# Fitting a minibinder to the helical face of an HPt domain

Let's begin with a tyrosine. It sits on a helix of our target, an HPt domain-containing protein from Bacteriovoracales, and offers a partner both an aromatic ring and a hydroxyl group. Facing it is a minibinder of 74 residues.

Here is the target: MNELELKKFQARNLQGRMKHLSHQLEYLKVNPEDWDNFQSIINMKFNHLINDSISLGSIEAANYLALLQNHLNENFNNETITIVKDQFDEVLDALDGLGVELLINTEMQSEFTH

And here is the starting binder: SEEEIKKIEKELKVLDAHIELAEIVVEIWKRAAEKLGSERTVKKYKEHVKLLEEKKEEKKEKEKELEEAKKKAQ

In silico complex, binder last:
């Protein structure tokens, strides 16, 4: 497996792990009272995704993951999580977009057309 | 009333948080659309820009409601 194909494999693996995180956030969207119980696990998963994004060479994805993580920690708690339900959908779309961005980094070496 | 003011201020705090997040999401899809140029990435970018602008308008309306509530409490 050449270097580019390895990076594509790693990017797809990381995208899959972002989807798993999205599933856990979907659980919390429906069970907002559990946020305090799951916050440390969610933060651990964000930290792993950030570190692995850096290792893959995508500093941009790592920076956006850190911004999302900070937003969740500052703005979500048991009392307010039900009133920010629509923001969970935004976080899910952000993770989707970050998965796309990771794949773009491996595709940019082929050709740059408009 | 003071209760009405507190309710609107709480709603504004939530709306400010949503706008902050929407700006992050717009930037993520903007980068994807600039690099890839696909119909999907451009559509996602435009959808999130529209959502961001809608939330900003909602904030302006809530700020007007807050001003009116403060005047009634005087």
């Amino acid at each position: 497996m050449n270097e580019l194909e390895l990076k594509k494999f790693q990017a797809r693996n990381l995208q899959g792990r972002m989807k798993h995180l999205s599933h856990q956030l979907e659980y919390l969207k429906v069970n907002p009272e559990d946020w305090d119980n799951f916050q440390s696990i969610i933060n651990m998963k964000f930290n792993h995704l950030i570190n692995d994004s850096i290792s893959l060479g995508s500093i941009e994805a790592a920076n956006y993951l850190a911004l999302l993580q900070n937003h969740l920690n500052e703005n979500f708690n048991n009392e307010t999580i039900t009133i920010v339900k629509d923001q969970f959908d935004e976080v899910l779309d952000a993770l989707d977009g970050l998965g796309v961005e990771l794949l773009i980094n491996t595709e940019m070496q082929s050709e740059f057309t408009h | 009333s003071e209760e009405e003011i507190k309710k609107i201020e709480k709603e504004l705090k939530v709306l400010d948080a949503h706008i902050e997040l929407a700006e992050i999401v717009v930037e993520i899809w903007k980068r994807a659309a600039e690099k890839l140029g696909s119909e999907r990435t451009v559509k996602k970018y435009k959808e999130h820009v529209k959502l961001l602008e809608e939330k900003k308008e909602e904030k302006k309306e809530k700020e007007k409601e807050l001003e009116e509530a403060k005047k009634k409490a005087q």

Every structure and outcome I describe is computed from a predicted interface, not measured.

Our tyrosine is target Y64. The site also includes nonpolar L67, V91, A94 and L98, and a run of acids: E90, D93, D96 and E101. The binder's first helix lays L21, I24, V25, I28 and W29 along this surface, while its second brings R40, K44 and H48 to the acids.

Each step makes changes to the best binder so far, which I call the reference.

## Step 1: A17L/R31W

With A17L/R31W in place, predicted binding is far weaker than for the starting design. In the reference, binder A17 rests against target N75, while binder R31 lies against Y64 and forms salt bridges with E60 and E101. The variant has no reliable placement, so we can only infer the cause: tryptophan cannot replace those charge pairs, and leucine may crowd the alanine's spot. We keep neither.

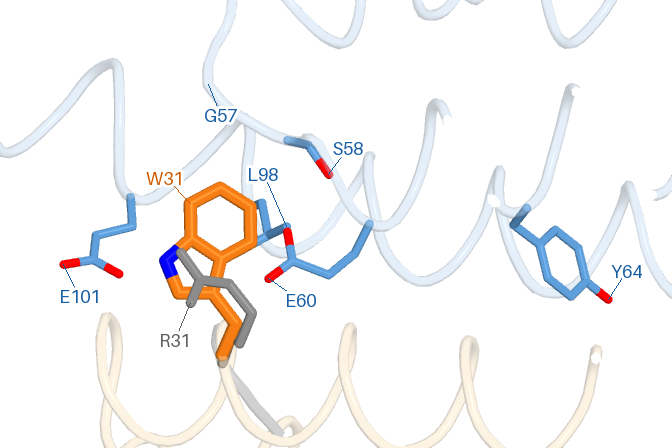
R31W, with the old side chain in gray, the new one in orange, and target residues including E60, Y64 and E101 in blue. In every panel, a dashed line is a polar contact in that particular model; the discussion ignores those that don't recur across predictions.

## Step 2: A22V/H48N

The modeled complex suggests that A22V/H48N tightens binding greatly. Binder A22 only grazes target E90, whereas valine reaches far enough to pack against it. On the second helix, binder H48 hydrogen-bonds to E90 and D93, and the smaller asparagine keeps just the D93 bond.

Target D93 also gains packing from binder V25 and another hydrogen bond from W29, although binder L51 leaves E90. Perhaps the helices settle better around these acids, but we cannot credit either change alone. Both go into the new reference.

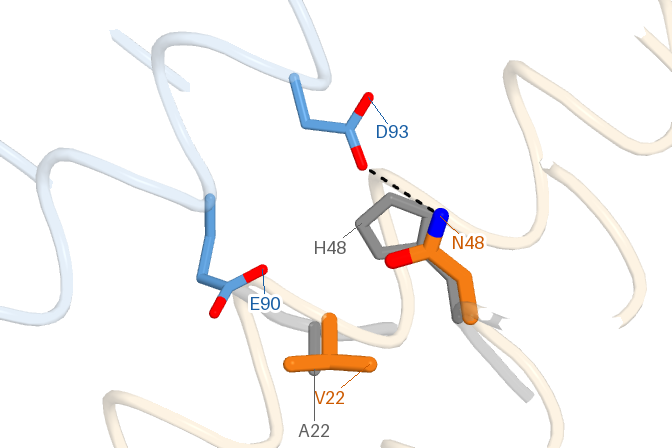
H48N and A22V beside target E90 and D93.

## Step 3: A17E/L21R/E27N/K35R

In our calculations, A17E/L21R/E27N/K35R is predicted to weaken binding severely, and no trustworthy pose emerges. In the reference, binder L21 nestles among target H71, Q87, E90 and V91, with binder A17 close by. Putting charges at both positions may cost too much in lost hydration. The binder's E27 contact with Y64 and K35 salt bridge to E101 are also at stake, so the cause stays open. The reference stands.

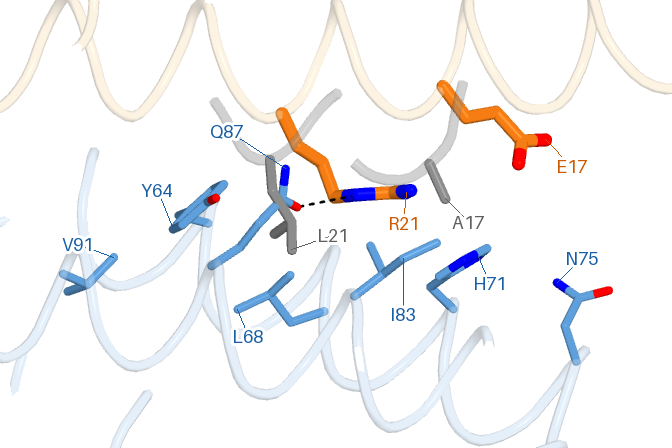
L21R and A17E among target residues including H71, N75, Q87 and V91.

## Step 4: I28T/R31Y/L36I/R40K

The I28T/R31Y/L36I/R40K variant's affinity is estimated to be far lower than the reference's. Binder I28 normally fits against target Y64, A94, G97 and L98, a largely nonpolar patch that probably suits threonine less well. Tyrosine at binder position 31 gives up the charge that pairs with E101. The other changes, facing target I104 and D96, are chemically milder. With no dependable pose to inspect, this remains inference, and we drop all four.

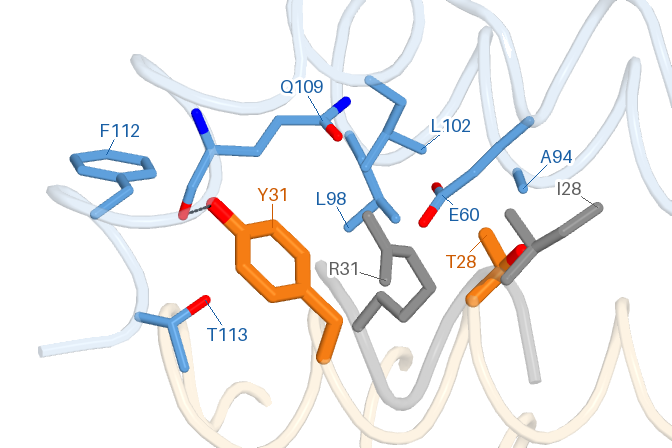
R31Y and I28T with target residues including E60, A94 and L98.

## Step 5: E27N/I28M

The E27N/I28M variant, set against the reference, is predicted to be a far weaker binder. Binder position 27 trades packing on target Y64 for a backbone hydrogen bond to it. Methionine touches the same residues as isoleucine, yet its neighbors suffer: binder V25 loses target D93 and A94, and binder W29 loses D96. A flexible chain replacing a branched one may seat the helix less snugly, though E27N could also contribute. We keep the reference.

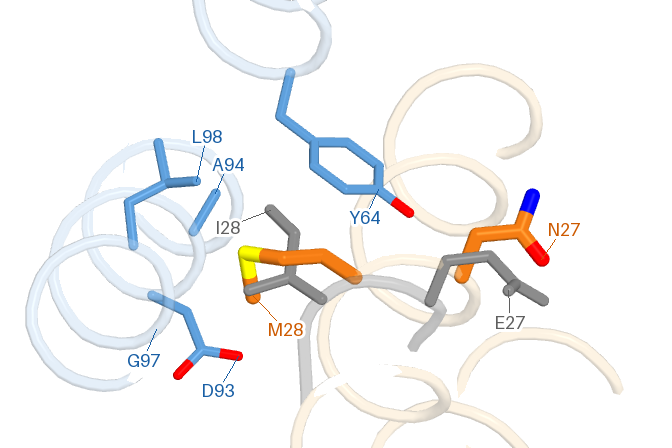
I28M and E27N facing target Y64, D93, A94, G97 and L98.

## Step 6: K10L/I24W/K35R/E47K

With K10L/I24W/K35R/E47K in place, computed binding is stronger than for the reference. Binder position 10, previously without a steady partner, now lays a leucine against target E79 and I83. Where binder I24 meets only L67, the broad tryptophan ring covers target Y64, L67, L68 and H71. E47K turns an acid into a base and gains a salt bridge to target D93, while binder K44 adds one to D96.

There are losses too. Binder R35 keeps target I104 and N105 but lacks lysine's bridge to E101, and binder R31 leaves Y64. The added packing and charge pairing plausibly outweigh this, and all four changes carry forward.

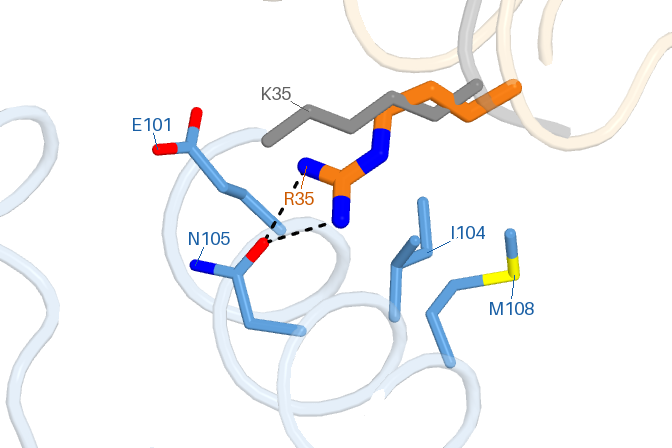
K35R near target E101, I104, N105 and M108.

## Step 7: K6R/L15T

The modeled complex suggests that K6R/L15T leaves binding essentially where it is. Neither position holds a steady contact with the target, before or after. Around target E90, binder H18 gains a hydrogen bond and L51 gains packing, while V22 loses its contact. That reshuffling brings no evident advantage, so the reference stays.

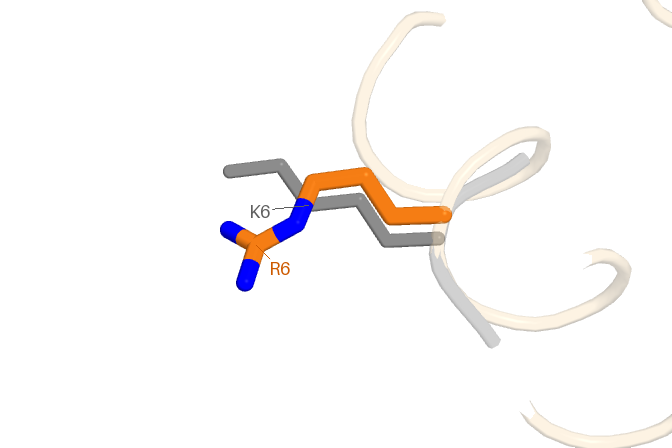
K6R, with no target residue close enough to draw.

## Step 8: L10R/A17S/H18D/L36F

Our calculations predict that L10R/A17S/H18D/L36F weakens binding. Arginine at binder position 10 gives up leucine's packing on target E79 and I83. Aspartate at 18 still touches target Q87, but sets a negative charge beside E90, where histidine packs in the reference. Binder V14 also loses V84 and Q87. Binder S17 finds no steady partner and F36 keeps the I104 contact, so lost packing and repulsion seem the likelier causes. None is kept.

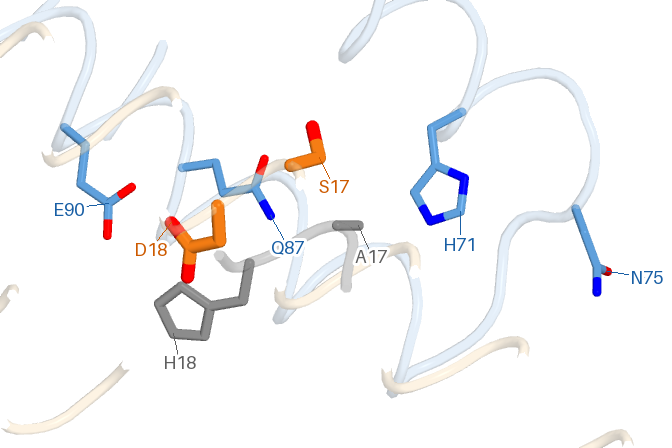
H18D and A17S beside target H71, N75, Q87 and E90.

## Step 9: K6R/K7Y

The K6R/K7Y variant's affinity is estimated to be close to the reference's. Both lysines lie early in the first helix, without lasting target contacts. Arginine adds none, and tyrosine merely brushes target I83. Binder H18 and L51 again pick up contacts with E90, to no apparent benefit. These positions look peripheral, and we leave them as they are.

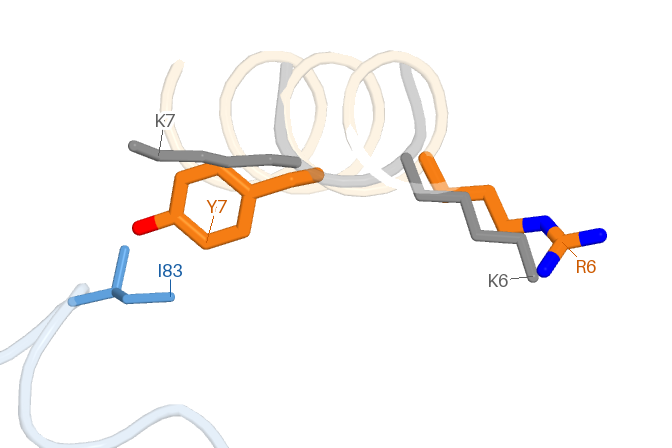
K7Y and K6R with target I83.

## Step 10: A32W/R40A

Set against the reference, A32W/R40A is modeled as a much weaker binder. Binder A32 scarcely reaches the target, whereas tryptophan packs against V100, E101 and I104 and hydrogen-bonds to the G97 backbone. But R40A removes a salt bridge to target D96, and binder R35 loses I104 and N105, perhaps displaced by the ring. Notice that one residue can gain contacts while the interface as a whole suffers. We discard the pair.

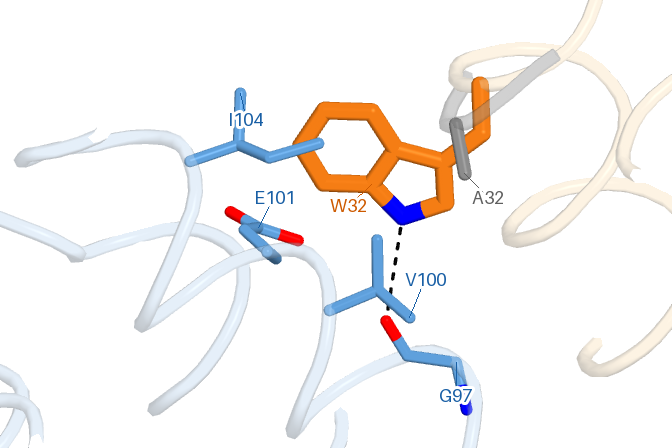
A32W against target G97, V100, E101 and I104.

## Step 11: L21A/V22I/R31K/R35Y

With L21A/V22I/R31K/R35Y in place, expected binding is far weaker, and the binder cannot be placed with confidence. Alanine probably leaves a hollow where binder L21 meets target H71, Q87, E90 and V91. The other changes add bulk beside target E90, shorten the side chain that reaches E101, and replace the arginine bonded to N105. Any could contribute, and the reference holds.

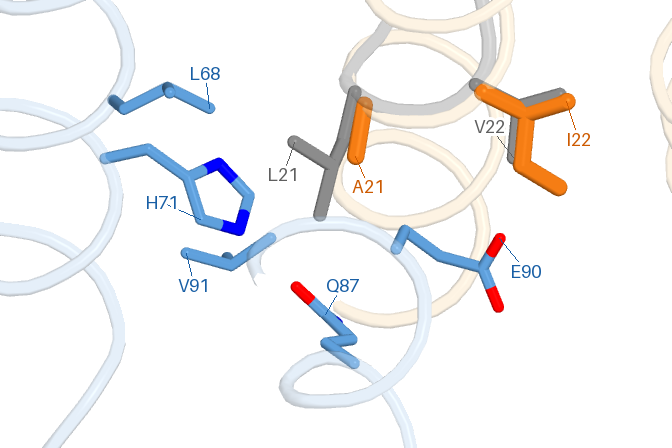
L21A and V22I, laid onto the reference's pose, with target L68, H71, Q87, E90 and V91.

## Step 12: V14A/W24I/R40Y/K43R

The modeled complex suggests that V14A/W24I/R40Y/K43R makes little difference to binding. On the binder, position 14 loses target V84, position 24 retreats to L67 alone, and position 40 exchanges its D96 salt bridge for a hydrogen bond. Position 43 has no steady contact either way.

Gains elsewhere may compensate: binder A17 meets target N75, and binder R31 and R35 add packing and a salt bridge, respectively, at E101. So neither W24 nor R40 is indispensable in this combination. We stay with the reference.

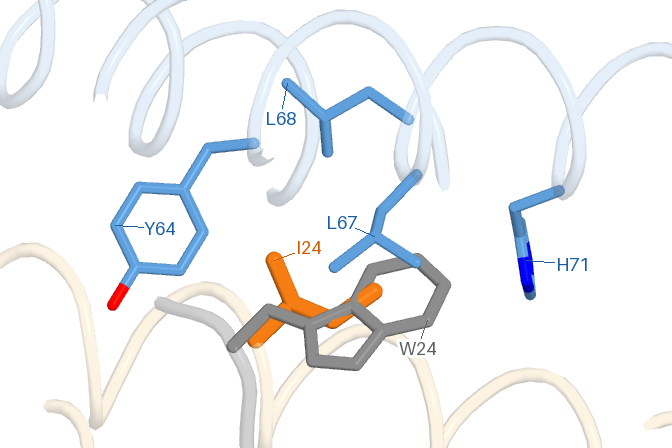
W24I opposite target Y64, L67, L68 and H71.

## Step 13: L10F/V25I

In our calculations, L10F/V25I is predicted to weaken binding. Phenylalanine at binder position 10 keeps target I83 but shifts from E79 to T80. Isoleucine at 25 keeps target E90 and A94 but loses D93, and binder V22 slips off E90. Both changes add nonpolar bulk, which may disturb an already close fit. Neither carries forward.

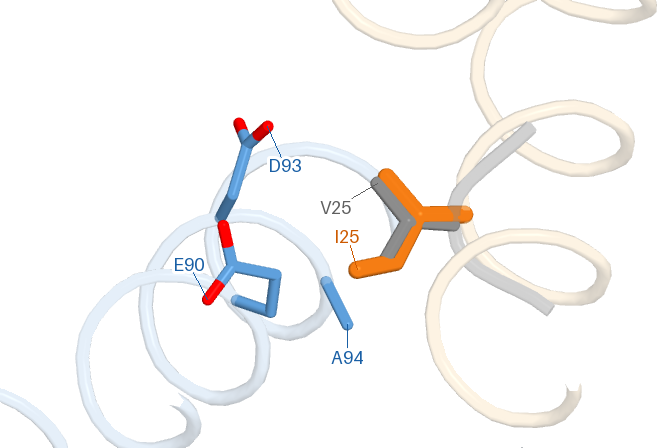
V25I beside target E90, D93 and A94.

## Step 14: V14I/W24Q/R31Q/R35K

For V14I/W24Q/R31Q/R35K, estimated affinity is far lower than the reference's, with no convincing bound arrangement. Reasoning from the old contacts, glutamine cannot match binder W24's broad cover of the target's Y64 patch, nor R31's salt bridge to E101. Isoleucine also adds bulk near target I83 and V84, and lysine alters the contact with I104 and N105. Several disturbances may add up, and we keep the reference.

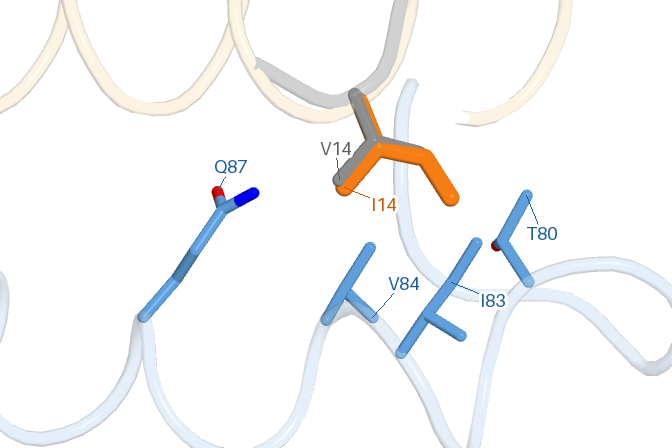
V14I, laid onto the reference's pose, with target T80, I83, V84 and Q87.

## Step 15: E53A/Q74A

The E53A/Q74A variant, set against the reference, is predicted to be an equivalent binder. Binder E53 is on the second helix and Q74 ends the chain. Neither they nor the alanines engage the target steadily, which probably explains the indifference. The reference is unchanged.

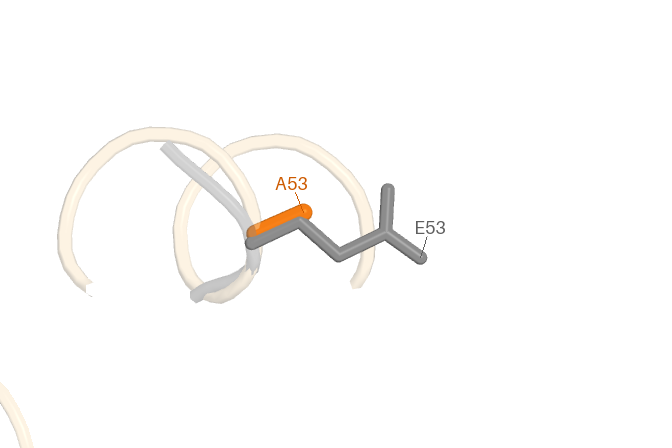
E53A, with no target residue near enough to show.

## Step 16: V14A/E27D

With V14A/E27D in place, modeled binding is about the same as for the reference. Binder A14 loses valine's packing on target I83 and V84 but keeps the backbone hydrogen bond to Q87. The shorter acid at binder position 27 still lies against target Y64 and adds a hydrogen bond to it. These effects may cancel, or both may be small. We adopt neither change.

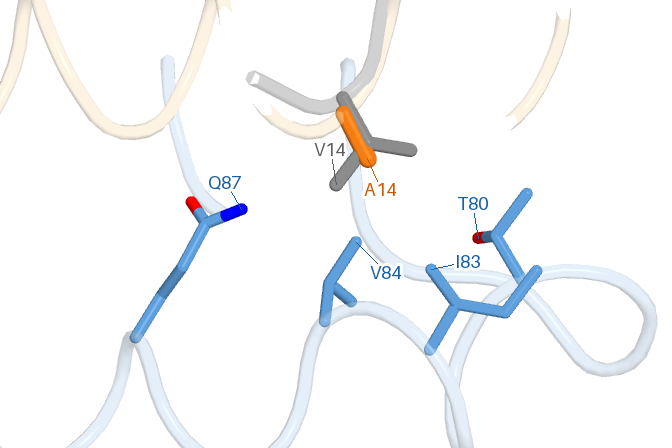
V14A near target T80, I83, V84 and Q87.

## Step 17: A17L/V22Y/R35S/R40K

Modeling suggests that A17L/V22Y/R35S/R40K loosens binding sharply, leaving no pose we can trust. Small binder residues facing target N75 and E90 become large ones, which may prop the helix away. Serine probably falls short of target I104 and N105, although lysine could still pair with D96. We cannot separate these effects, and all four are set aside.

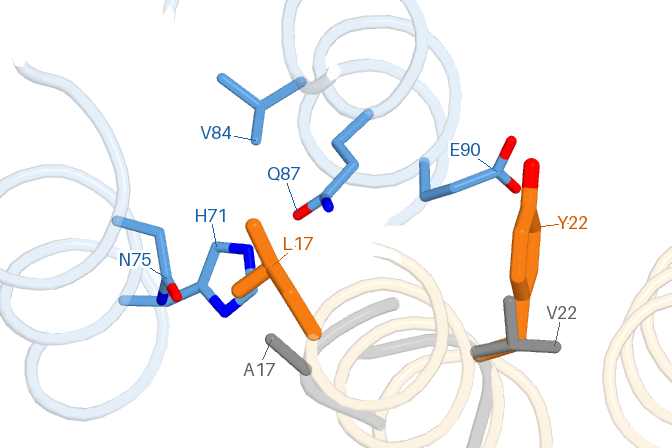
A17L and V22Y, laid onto the reference's pose, with target H71, N75, V84, Q87 and E90.

## What this target wants from a binder

Our best design comes from step 6 and carries K10L/A22V/I24W/K35R/E47K/H48N. It is predicted to bind far better than the start, with a confidently modeled interface.

Here is its sequence: SEEEIKKIELELKVLDAHIELVEWVVEIWKRAAERLGSERTVKKYKKNVKLLEEKKEEKKEKEKELEEAKKKAQ

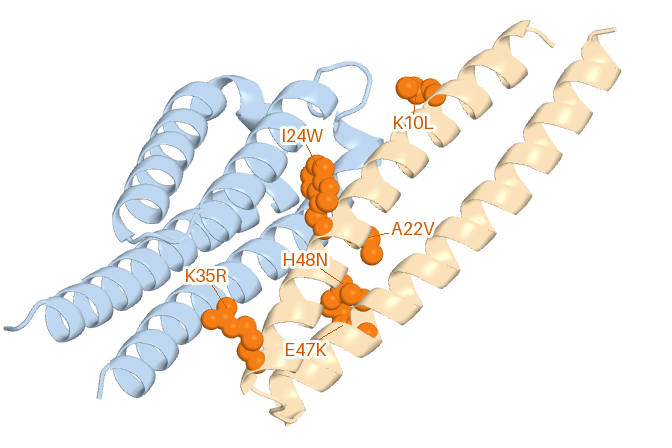
The whole final complex, with the target in pale blue, the binder in pale orange, and side chains that differ from the start as orange spheres.

First, the predictions favor a closely fitted nonpolar stripe on the binder's first helix. L21, V25, I28 and W29 form its center, with W29 also hydrogen-bonding to target D93. Binder L10, V22 and W24 extend it toward target I83, E90 and the Y64 patch, respectively. There is some latitude: alanine at 14, isoleucine at 24 and aspartate at 27 each appear in variants that match the reference.

Second, they favor bases and hydrogen-bond donors facing the target's acids. Binder R40, K44, K47 and N48 serve D93 and D96, while binder R31 pairs with E101. Nearby, binder R35 and L36 cover target I104. Every variant replacing R31 fares far worse, though always alongside other changes.

Finally, with the same caution about grouped changes, they argue against charging or shrinking binder L21, replacing I28, enlarging A17, V25 or A32, and placing an acid beside target E90. When a bigger side chain gains contacts, always check what its neighbors lose.